# Reshaping a helical minibinder against an HNH homing endonuclease

The starting design is a 64-residue minibinder that lays its first two helices against a patch of strands and loops on an HNH homing endonuclease.

Target sequence: MTEIWKDIIGYEGLYQVSNLGRVKGKRMKGLYTDKDGYYHVNLYKNGKMTNTFVHRLVALNFIDNPENKAQVNHIDENKSNNAVSNLNWMTNKENINWGTGIKRAHKTLRKQPKNGKSITNGIDVFISVHEAARSTSSDRGNIYKCLKDSSKTCGGFHWSYV

Starting binder: SDAVDDLMEDIHDLISSNDIKRELLRLLVKAETSEEGVRQVIAFLPRLPPEARRKVEEYLRRNQ

Modelled complex:
């Protein structure tokens, strides 16, 4: 994946964040890990030091959030992986339930012949893109785009084959 | 100001304590508008590592 840099919103001309989870100002910024495993960075502006989550900087600057969801989730559950393709916006309820759909998909596949490709948004499993679009009131074309490009979201979710 | 922010970026990795960095920043901002702030920065210098101390001293000389 080609690394792309964007000005951090509110820090234009001072700091940039990349789609791979790196932060730079005049030079590359060191990142800090908290006790829960999240990466942080300290940014200076107007005589203030602000400590910010790296995964939130990536999501705020690279991922549309039209539903104004409050939380950013790590899709692979690896908090050190802040690439945009590993992040999505979630409500608190969705974030608590993350991974449940993947476990259900594994159980379903073990019980069924290997004939079709189910998909998941990380919360639920759908037997087809058509069913996923209907169930989530999402556009089928956008779901197909997300299946082909792991950096894209549809309905606030990344989509993958099970 | 930009000059204070730039100084803090230059010394950020030299100071391990976020508490020390926050207090130094507060005092440097105060020093921009008051001689009392300058005196307080000078009094704070012994709490800094030697290289960070030298950079703050140079800042004060340049921005009097």
């Amino acid at each position: 994946m080609t690394e792309i840099w964007k000005d951090i919103i509110g820090y234009e001309g001072l700091y940039q964040v990349s789609n791979l989870g790196r932060v730079k100002g005049k030079r590359m910024k060191g990142l800090y890990t908290d006790k829960d495993g999240y990466y942080h960075v300290n940014l200076y502006k107007n005589g203030k030091m602000t400590n910010t989550f790296v995964h939130r900087l990536v999501a705020l600057n690279f991922i549309d959030n039209p539903e104004n969801k409050a939380q950013v989730n790590h899709i692979d559950e690896n908090k050190s992986n802040n690439a945009v393709s590993n992040l999505n916006w979630m409500t608190n309820k969705e974030n608590i339930n993350w991974g449940t759909g993947i476990k259900r998909a594994h159980k379903t596949l073990r019980k069924q012949p290997k004939n079709g490709k189910s998909i998941t948004n990380g919360i639920d499993v759908f037997i087809s893109v058509h069913e996923a679009a209907r169930s989530t009131s999402s556009d089928r074309g956008n779901i197909y785009k997300c299946l082909k490009d792991s950096s894209k979201t549809c309905g606030g979710f990344h989509w993958s084959y099970v | 100001s930009d000059a204070v922010d730039d100084l803090m970026e230059d010394i950020h990795d030299l100071i391990s304590s976020n508490d020390i960095k926050r207090e130094l920043l507060r005092l440097l901002v105060k020093a921009e508008t008051s001689e009392e702030g300058v005196r307080q920065v000078i009094a704070f210098l012994p709490r800094l590592p030697p290289e960070a101390r030298r950079k703050v001293e140079e800042y004060l000389r340049r921005n009097q």

Binder helix 1 presents acidic side chains to the target's basic loop residues: D6 pairs with K26, E9 with K29, and D10 with R27. Binder residues D5, M8, E9, H12 and L25 gather around the target's Y44, while helix 2 covers the target's G47 through M49.

All structures here are computed rather than measured, so every effect on binding is a prediction. Each variant is built on, and compared with, the best design so far, called the incumbent.

## D5L and M8I

After D5L and M8I, how well does this binder bind? Probably far less well than before. Binder D5 lies against the target's Y44 and K45 and hydrogen-bonds to the backbone of N46 and G47, while M8 rests on Y44. Leucine cannot make those bonds, and isoleucine is stiffer than methionine. Either could matter, but the variant cannot be placed reliably on the target.

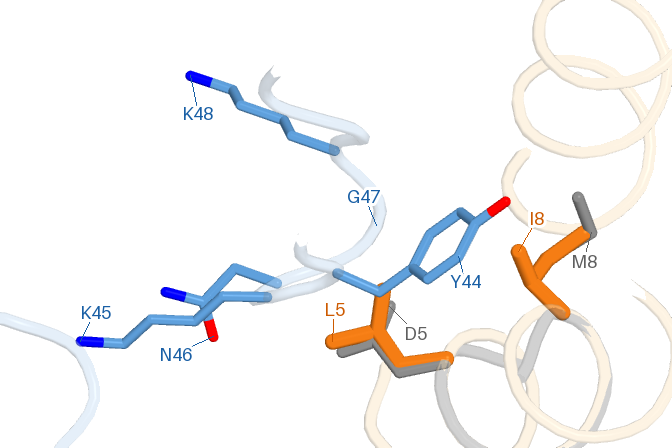
D5L and M8I, overlaid on the earlier pose near target Y44 through K48, with old side chains gray, new ones orange and target residues blue. Each close-up shows one of several predicted models, with close polar atoms joined by dashes; a bond that most other predictions lack is treated as absent in the text.

## M8I, E9Q and L25N

Is the combination of M8I, E9Q and L25N an upgrade? No, it is predicted to be a large downgrade. Glutamine removes the charge that binder E9 offers target K29. Asparagine puts a polar group where L25 covers target Y44 and G47 through M49. With M8 also changed and no dependable model of the complex, the blame cannot be divided.

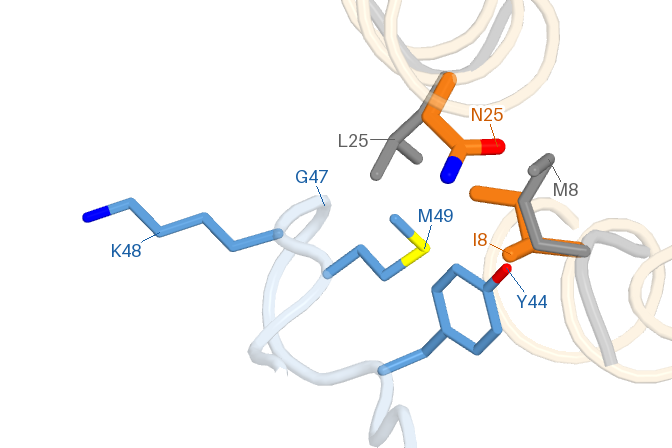
L25N and M8I, overlaid on the earlier pose beside target Y44, G47, K48 and M49.

## D6F and M8F

Do D6F and M8F make this a weaker binder? Yes, much weaker in the prediction. Phenylalanine cannot reproduce the salt bridge from binder D6 to target K26, and at position 8 it puts a rigid ring where a flexible chain meets target Y44. The modeled placement is too uncertain to show what either ring does.

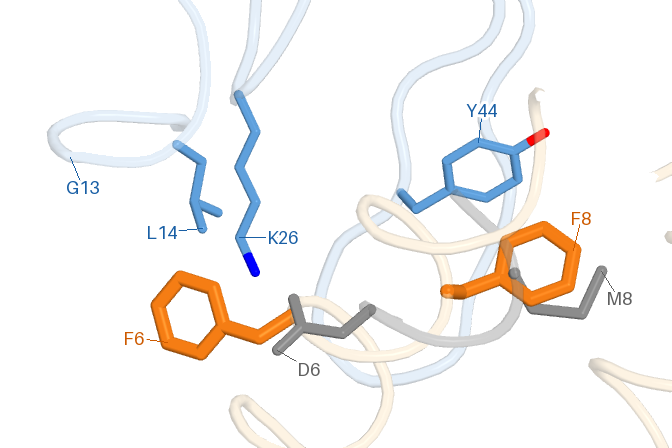
M8F and D6F with target G13, L14, K26 and Y44.

## D6W and E9R

Is the effect of D6W and E9R on affinity positive, negative or null? The computed effect is strongly negative. Binder E9 hydrogen-bonds to target Y15 and pairs with K29, and arginine reverses its charge just as tryptophan removes the acid facing K26. Repulsion from these basic loops is plausible, although no trustworthy pose emerges.

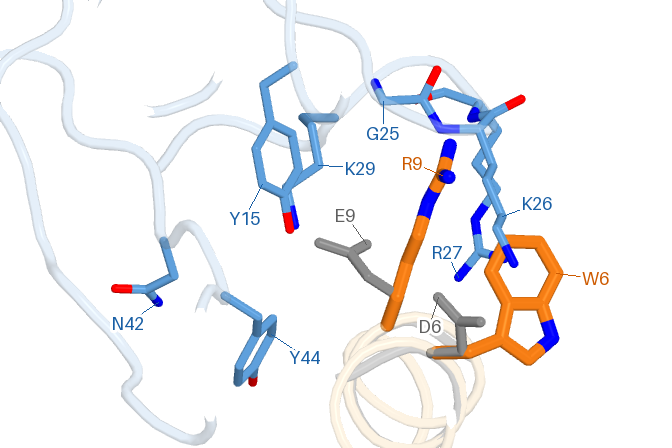
E9R and D6W, overlaid on the earlier pose near target Y15, K26, R27, K29 and Y44.

## M8G, E9I and L25F

Should the variant with M8G, E9I and L25F bind worse than the incumbent? Yes, it is expected to bind far worse. All three binder positions border target Y44. Glycine removes a side chain and tends to loosen a helix, isoleucine cannot pair with target K29, and phenylalanine needs more room than leucine. The model finds no convincing fit, so these remain possibilities.

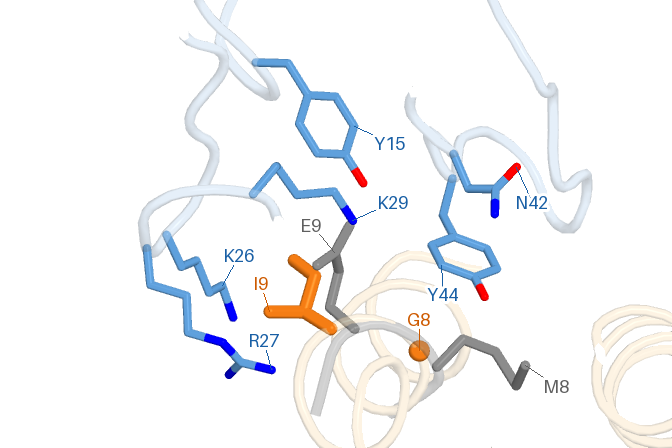
E9I and M8G, overlaid on the earlier pose near target Y15, K29, N42 and Y44.

## H12D and D19A

How well does the binder do after H12D and D19A? It probably binds far better than before. Binder H12 touches target N42 and hydrogen-bonds to Y44. Aspartate keeps the Y44 bond, adds one to N42 and forms a salt bridge with K29, although binder E9 loses its backbone hydrogen bond with target R27.

A small acid seems well suited to this polar site beside a lysine. Position 19, in helix 2, makes no lasting target contact before or after, but alanine could help by favoring the helix, so the credit is not isolated. Both substitutions enter the incumbent.

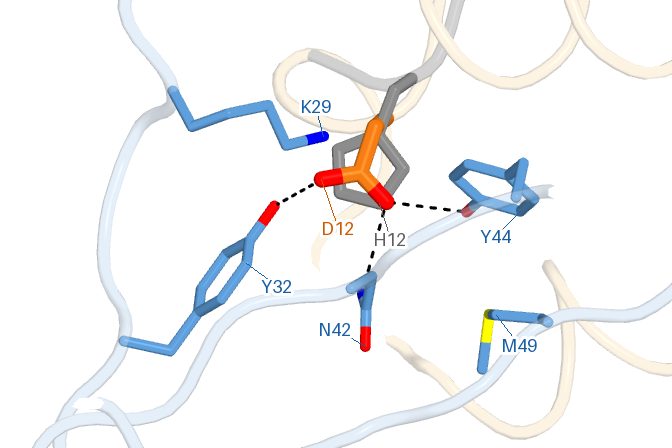
H12D among target K29, Y32, N42, Y44 and M49.

## E9R and K21Y

Is E9R with K21Y an upgrade? No, the prediction is a steep downgrade. Arginine again replaces an acid paired with target K29, while tyrosine replaces the binder lysine lying against target M49. The binding geometry is unresolved, but charge reversal at position 9 has now accompanied a large loss with different partner substitutions, which makes it the leading suspect.

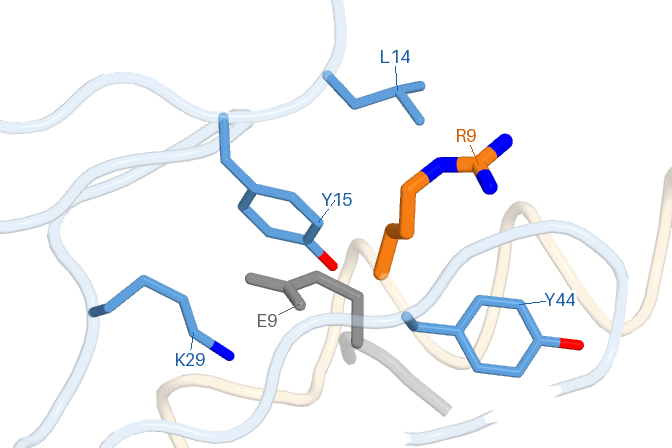
E9R with target L14, Y15, K29 and Y44.

## D6Y and D10Y

Do D6Y and D10Y weaken binding? No, predicted binding is about unchanged. The salt bridges to target K26 and R27 disappear, but binder Y6 settles against K26, and Y10 lies along R27 with a backbone hydrogen bond. Aromatic rings can sit well against long basic side chains, which may repay the lost charges. These two acids are evidently replaceable, though the incumbent keeps them.

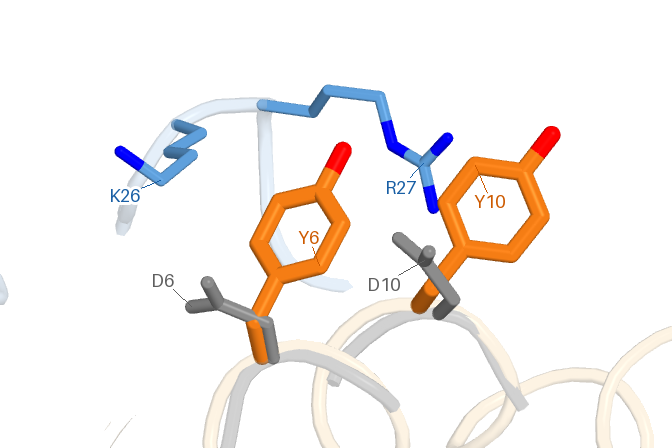
D10Y and D6Y beside target K26 and R27.

## D2S, L7I and E9D

Is the effect of D2S, L7I and E9D on affinity positive, negative or null? It is predicted to be positive. Binder D9 retains the hydrogen bond to target Y15 and the salt bridge to K29, while no longer nestling against the lysine's chain. Positions 2 and 7 have no persistent target contact in either design.

The contacts do not explain the gain. The shorter acid might pay less for being held still, or the other substitutions might help the binder's fold. All three are carried forward.

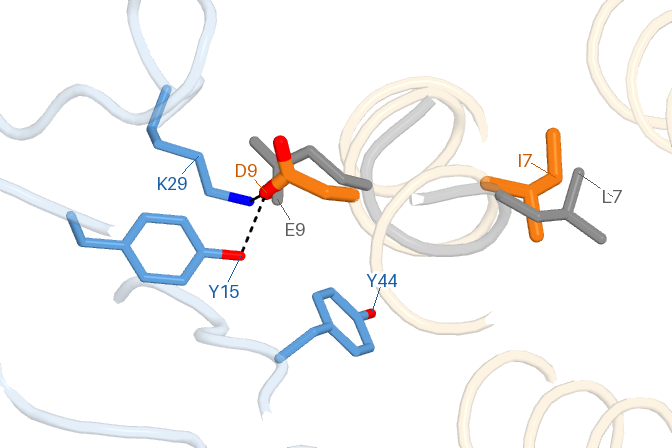
E9D and L7I with target Y15, K29 and Y44.

## D10E, D12W and R22G

Should the variant with D10E, D12W and R22G bind worse than the incumbent? Yes, far worse, according to the model. Glutamate keeps the charge facing target R27, but tryptophan removes the acid linking target K29, N42 and Y44. Glycine discards the binder arginine that in the incumbent lies against target M49 and hydrogen-bonds to its backbone. The last two look most disruptive, though no credible pose is available to check.

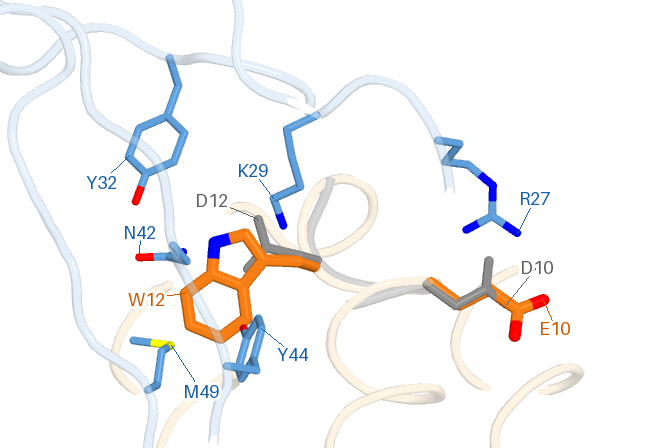
D12W and D10E, overlaid on the earlier pose near target R27, K29, N42 and Y44.

## D9E, D10N and N18T

After D9E, D10N and N18T, how well does this binder bind? Probably much less well. The restored E9 still engages target Y15 and K29, and N10 trades the R27 salt bridge for a hydrogen bond.

In the incumbent, binder N18 hydrogen-bonds to target Y32 and N42. Threonine only grazes Y32 and M49, and binder R22 also loses its bond to the M49 backbone. A looser grip by helix 2 may account for much of the decline.

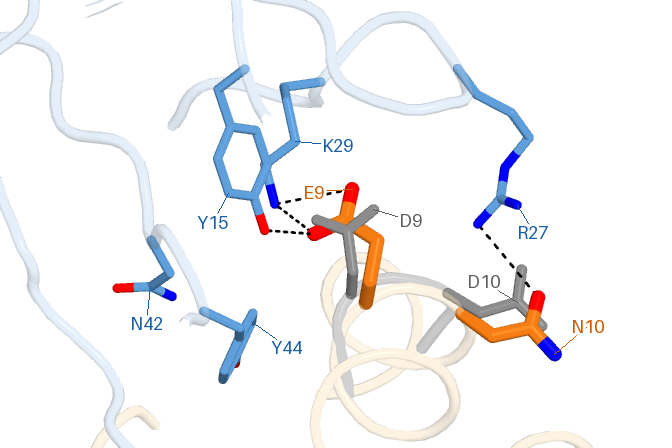
D9E and D10N with target Y15, R27, K29, N42 and Y44.

## D5L and D12E

Is D5L with D12E an upgrade? No, it is modeled as a major downgrade. Binder E12 preserves the salt bridge and hydrogen bonds of D12, though it fits less closely against target N42. L5 still touches target Y44 but loses K45 and the backbone bonds to N46 and G47. That lost hold on the loop is the likelier cost, and a new contact between binder D6 and target K26 does not offset it.

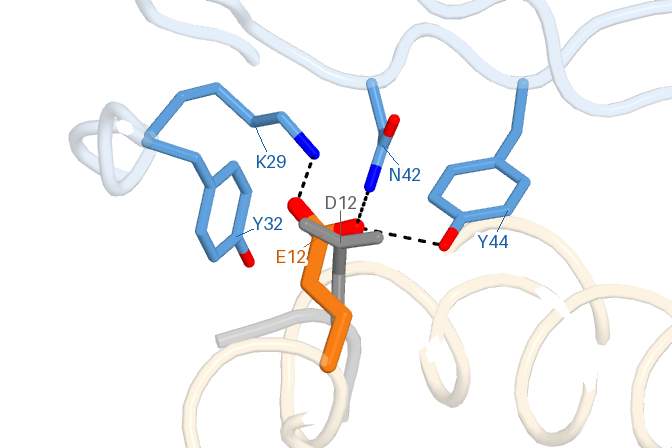
D12E among target K29, Y32, N42 and Y44.

## D5Y, N18Y and R22I

Do D5Y, N18Y and R22I make a weaker binder? Yes, a much weaker one is predicted. Binder Y5 keeps the backbone bonds to target N46 and G47 but leaves K45. Y18 hydrogen-bonds to target N51 instead of Y32 and N42, and I22 touches M49 without bonding to its backbone. Plenty of contact survives, which suggests that the particular polar partners matter more than added bulk.

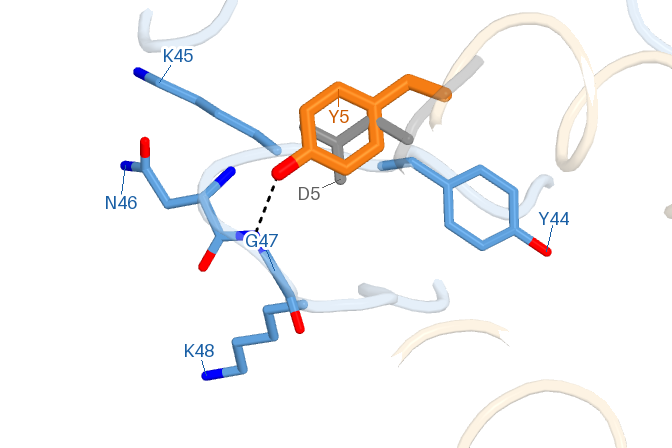
D5Y beside target Y44 through K48.

## D10A, D13V and L25P

Is the effect of D10A, D13V and L25P on affinity positive, negative or null? Strongly negative, as computed. Binder A10 merely brushes target R27, and V13 gains only a faint contact with Y32. P25 keeps G47 but loses Y44, K48 and M49.

Proline may distort helix 2, consistent with binder N18 and R22 losing their bonds to target N42 and M49. Binder D6 and D9 now pair with R27, but D12 loses K29, so the disturbance spans both helices.

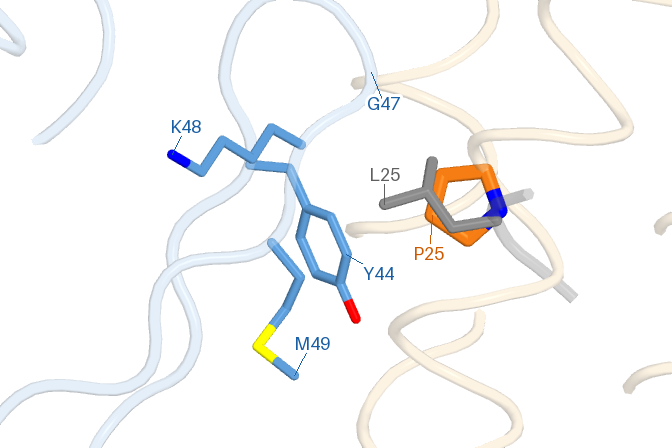
L25P beside target Y44, G47, K48 and M49.

## M8F and R22W

Should the variant with M8F and R22W bind worse than the incumbent? Yes, it is expected to be far worse. Binder F8 still meets target Y44, and W22 still meets M49 but without the backbone hydrogen bond. Binder D9 and D12 even gain contacts with target R27 and Y32, respectively. The missing bond or awkward ring fits may contribute, but the contacts hardly explain so large a loss.

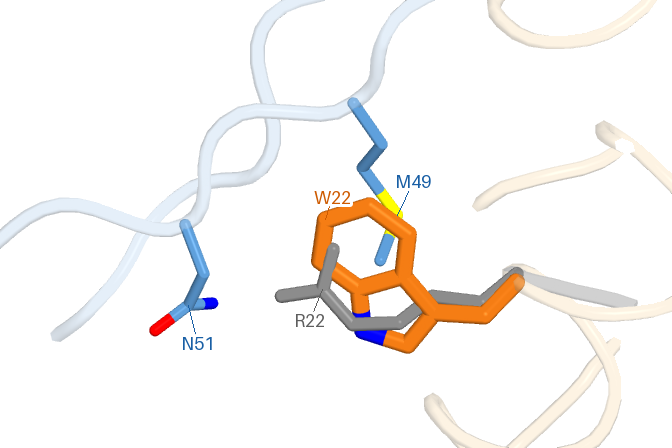
R22W with target M49 and N51.

## D10Q and L25K

How well does the binder hold on after D10Q and L25K? Probably far less well. Binder Q10 touches target R27 without a salt bridge, which D9 now supplies. K25 hydrogen-bonds to the backbone of target G47 but loses leucine's contacts with Y44 and M49. Since position 10 has given up its charge before without a predicted penalty, the lost hydrophobic cover at 25 is the more persuasive explanation.

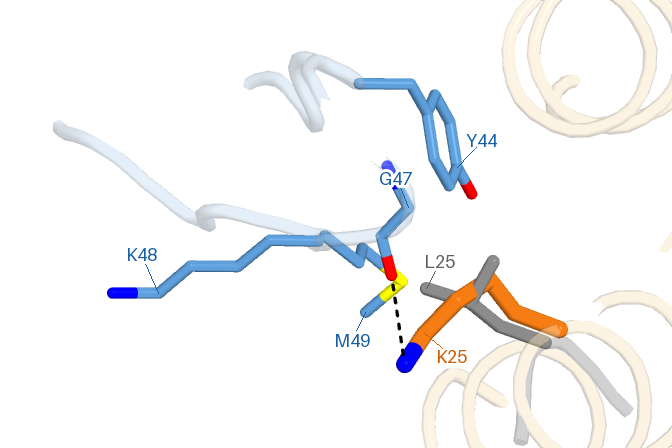
L25K beside target Y44, G47, K48 and M49.

## D5Y, D10N and D12Y

Is the combination of D5Y, D10N and D12Y an upgrade? No, a large downgrade is predicted. The binder gives up its acids facing the target's N46–G47 loop, R27 and K29. Tyrosine at 12 may also be too large for the site between target N42 and Y44, but the model cannot settle how this variant sits.

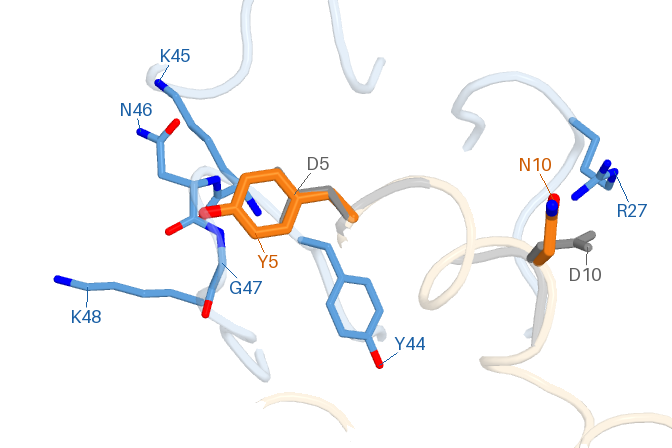
D5Y and D10N, overlaid on the earlier pose near target R27 and Y44 through K48.

## D10E, D12E and R22L

Do D10E, D12E and R22L make this a weaker binder? Yes, weaker in the prediction, though less drastically. Binder E10 touches target R27 without pairing with it, while E12 keeps the polar links to K29, N42 and Y44. L22 touches target M49 but cannot bond to its backbone, and binder K21 slips off M49. The milder loss hints that D12E was not the main trouble when paired with D5L.

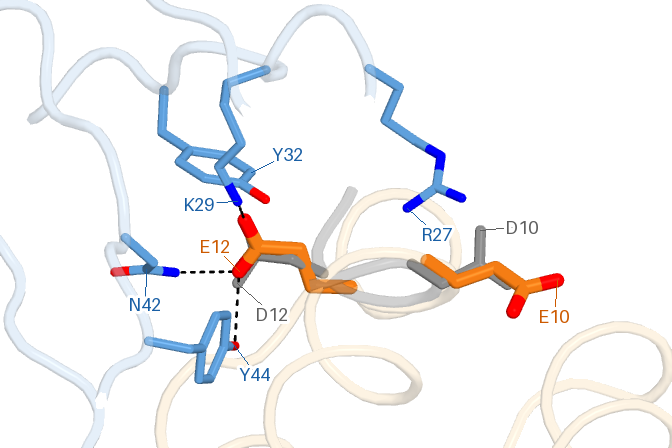
D12E and D10E with target R27, K29, Y32, N42 and Y44.

## D5Y, D9R and N18H

Is the effect of D5Y, D9R and N18H on affinity positive, negative or null? The predicted effect is strongly negative. Arginine again puts positive charge opposite target K29, while the other substitutions alter the binder's links to the N46–G47 loop and to Y32 and N42. With no reliable arrangement of the complex, their separate effects are unknown.

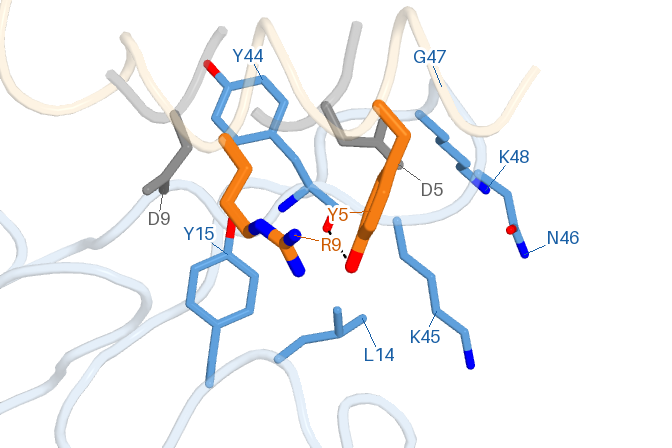
D5Y and D9R with target L14, Y15 and Y44 through K48.

## What this target wants

The best design carries D2S, L7I, E9D, H12D and D19A. It is predicted to bind far better than the start, with a confidently modeled interface.

Final binder: SSAVDDIMDDIDDLISSNAIKRELLRLLVKAETSEEGVRQVIAFLPRLPPEARRKVEEYLRRNQ

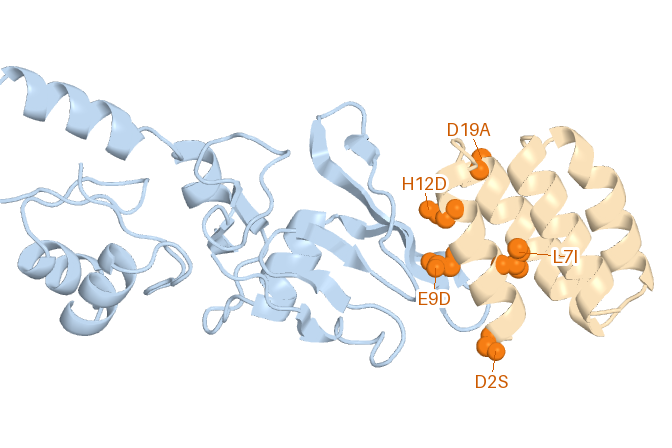
The whole final complex, with the target pale blue, the binder pale orange and side chains that differ from the start as orange spheres.

Because substitutions always came in groups, these preferences are inferences. On binder helix 1, the predictions favor short acids at 9 and 12, both paired with target K29. D9 also bonds to target Y15, and D12 to N42 and Y44. They favor aspartate at 5 for the target's N46–G47 backbone and flexible methionine at 8 against Y44. Binder positions 6 and 10 are more forgiving, accepting tyrosines together with no predicted gain or loss.

On binder helix 2, the predictions favor N18 bonding to target Y32 and N42, K21 and R22 lying against M49 with the arginine bonding to its backbone, and hydrophobic L25 spanning Y44 and M49.

They argue against positive charge at binder position 9, bulky rings at 8 or 12, polar residues or proline at 25, and side chains that give up the hydrogen bonds made at 5, 18 and 22.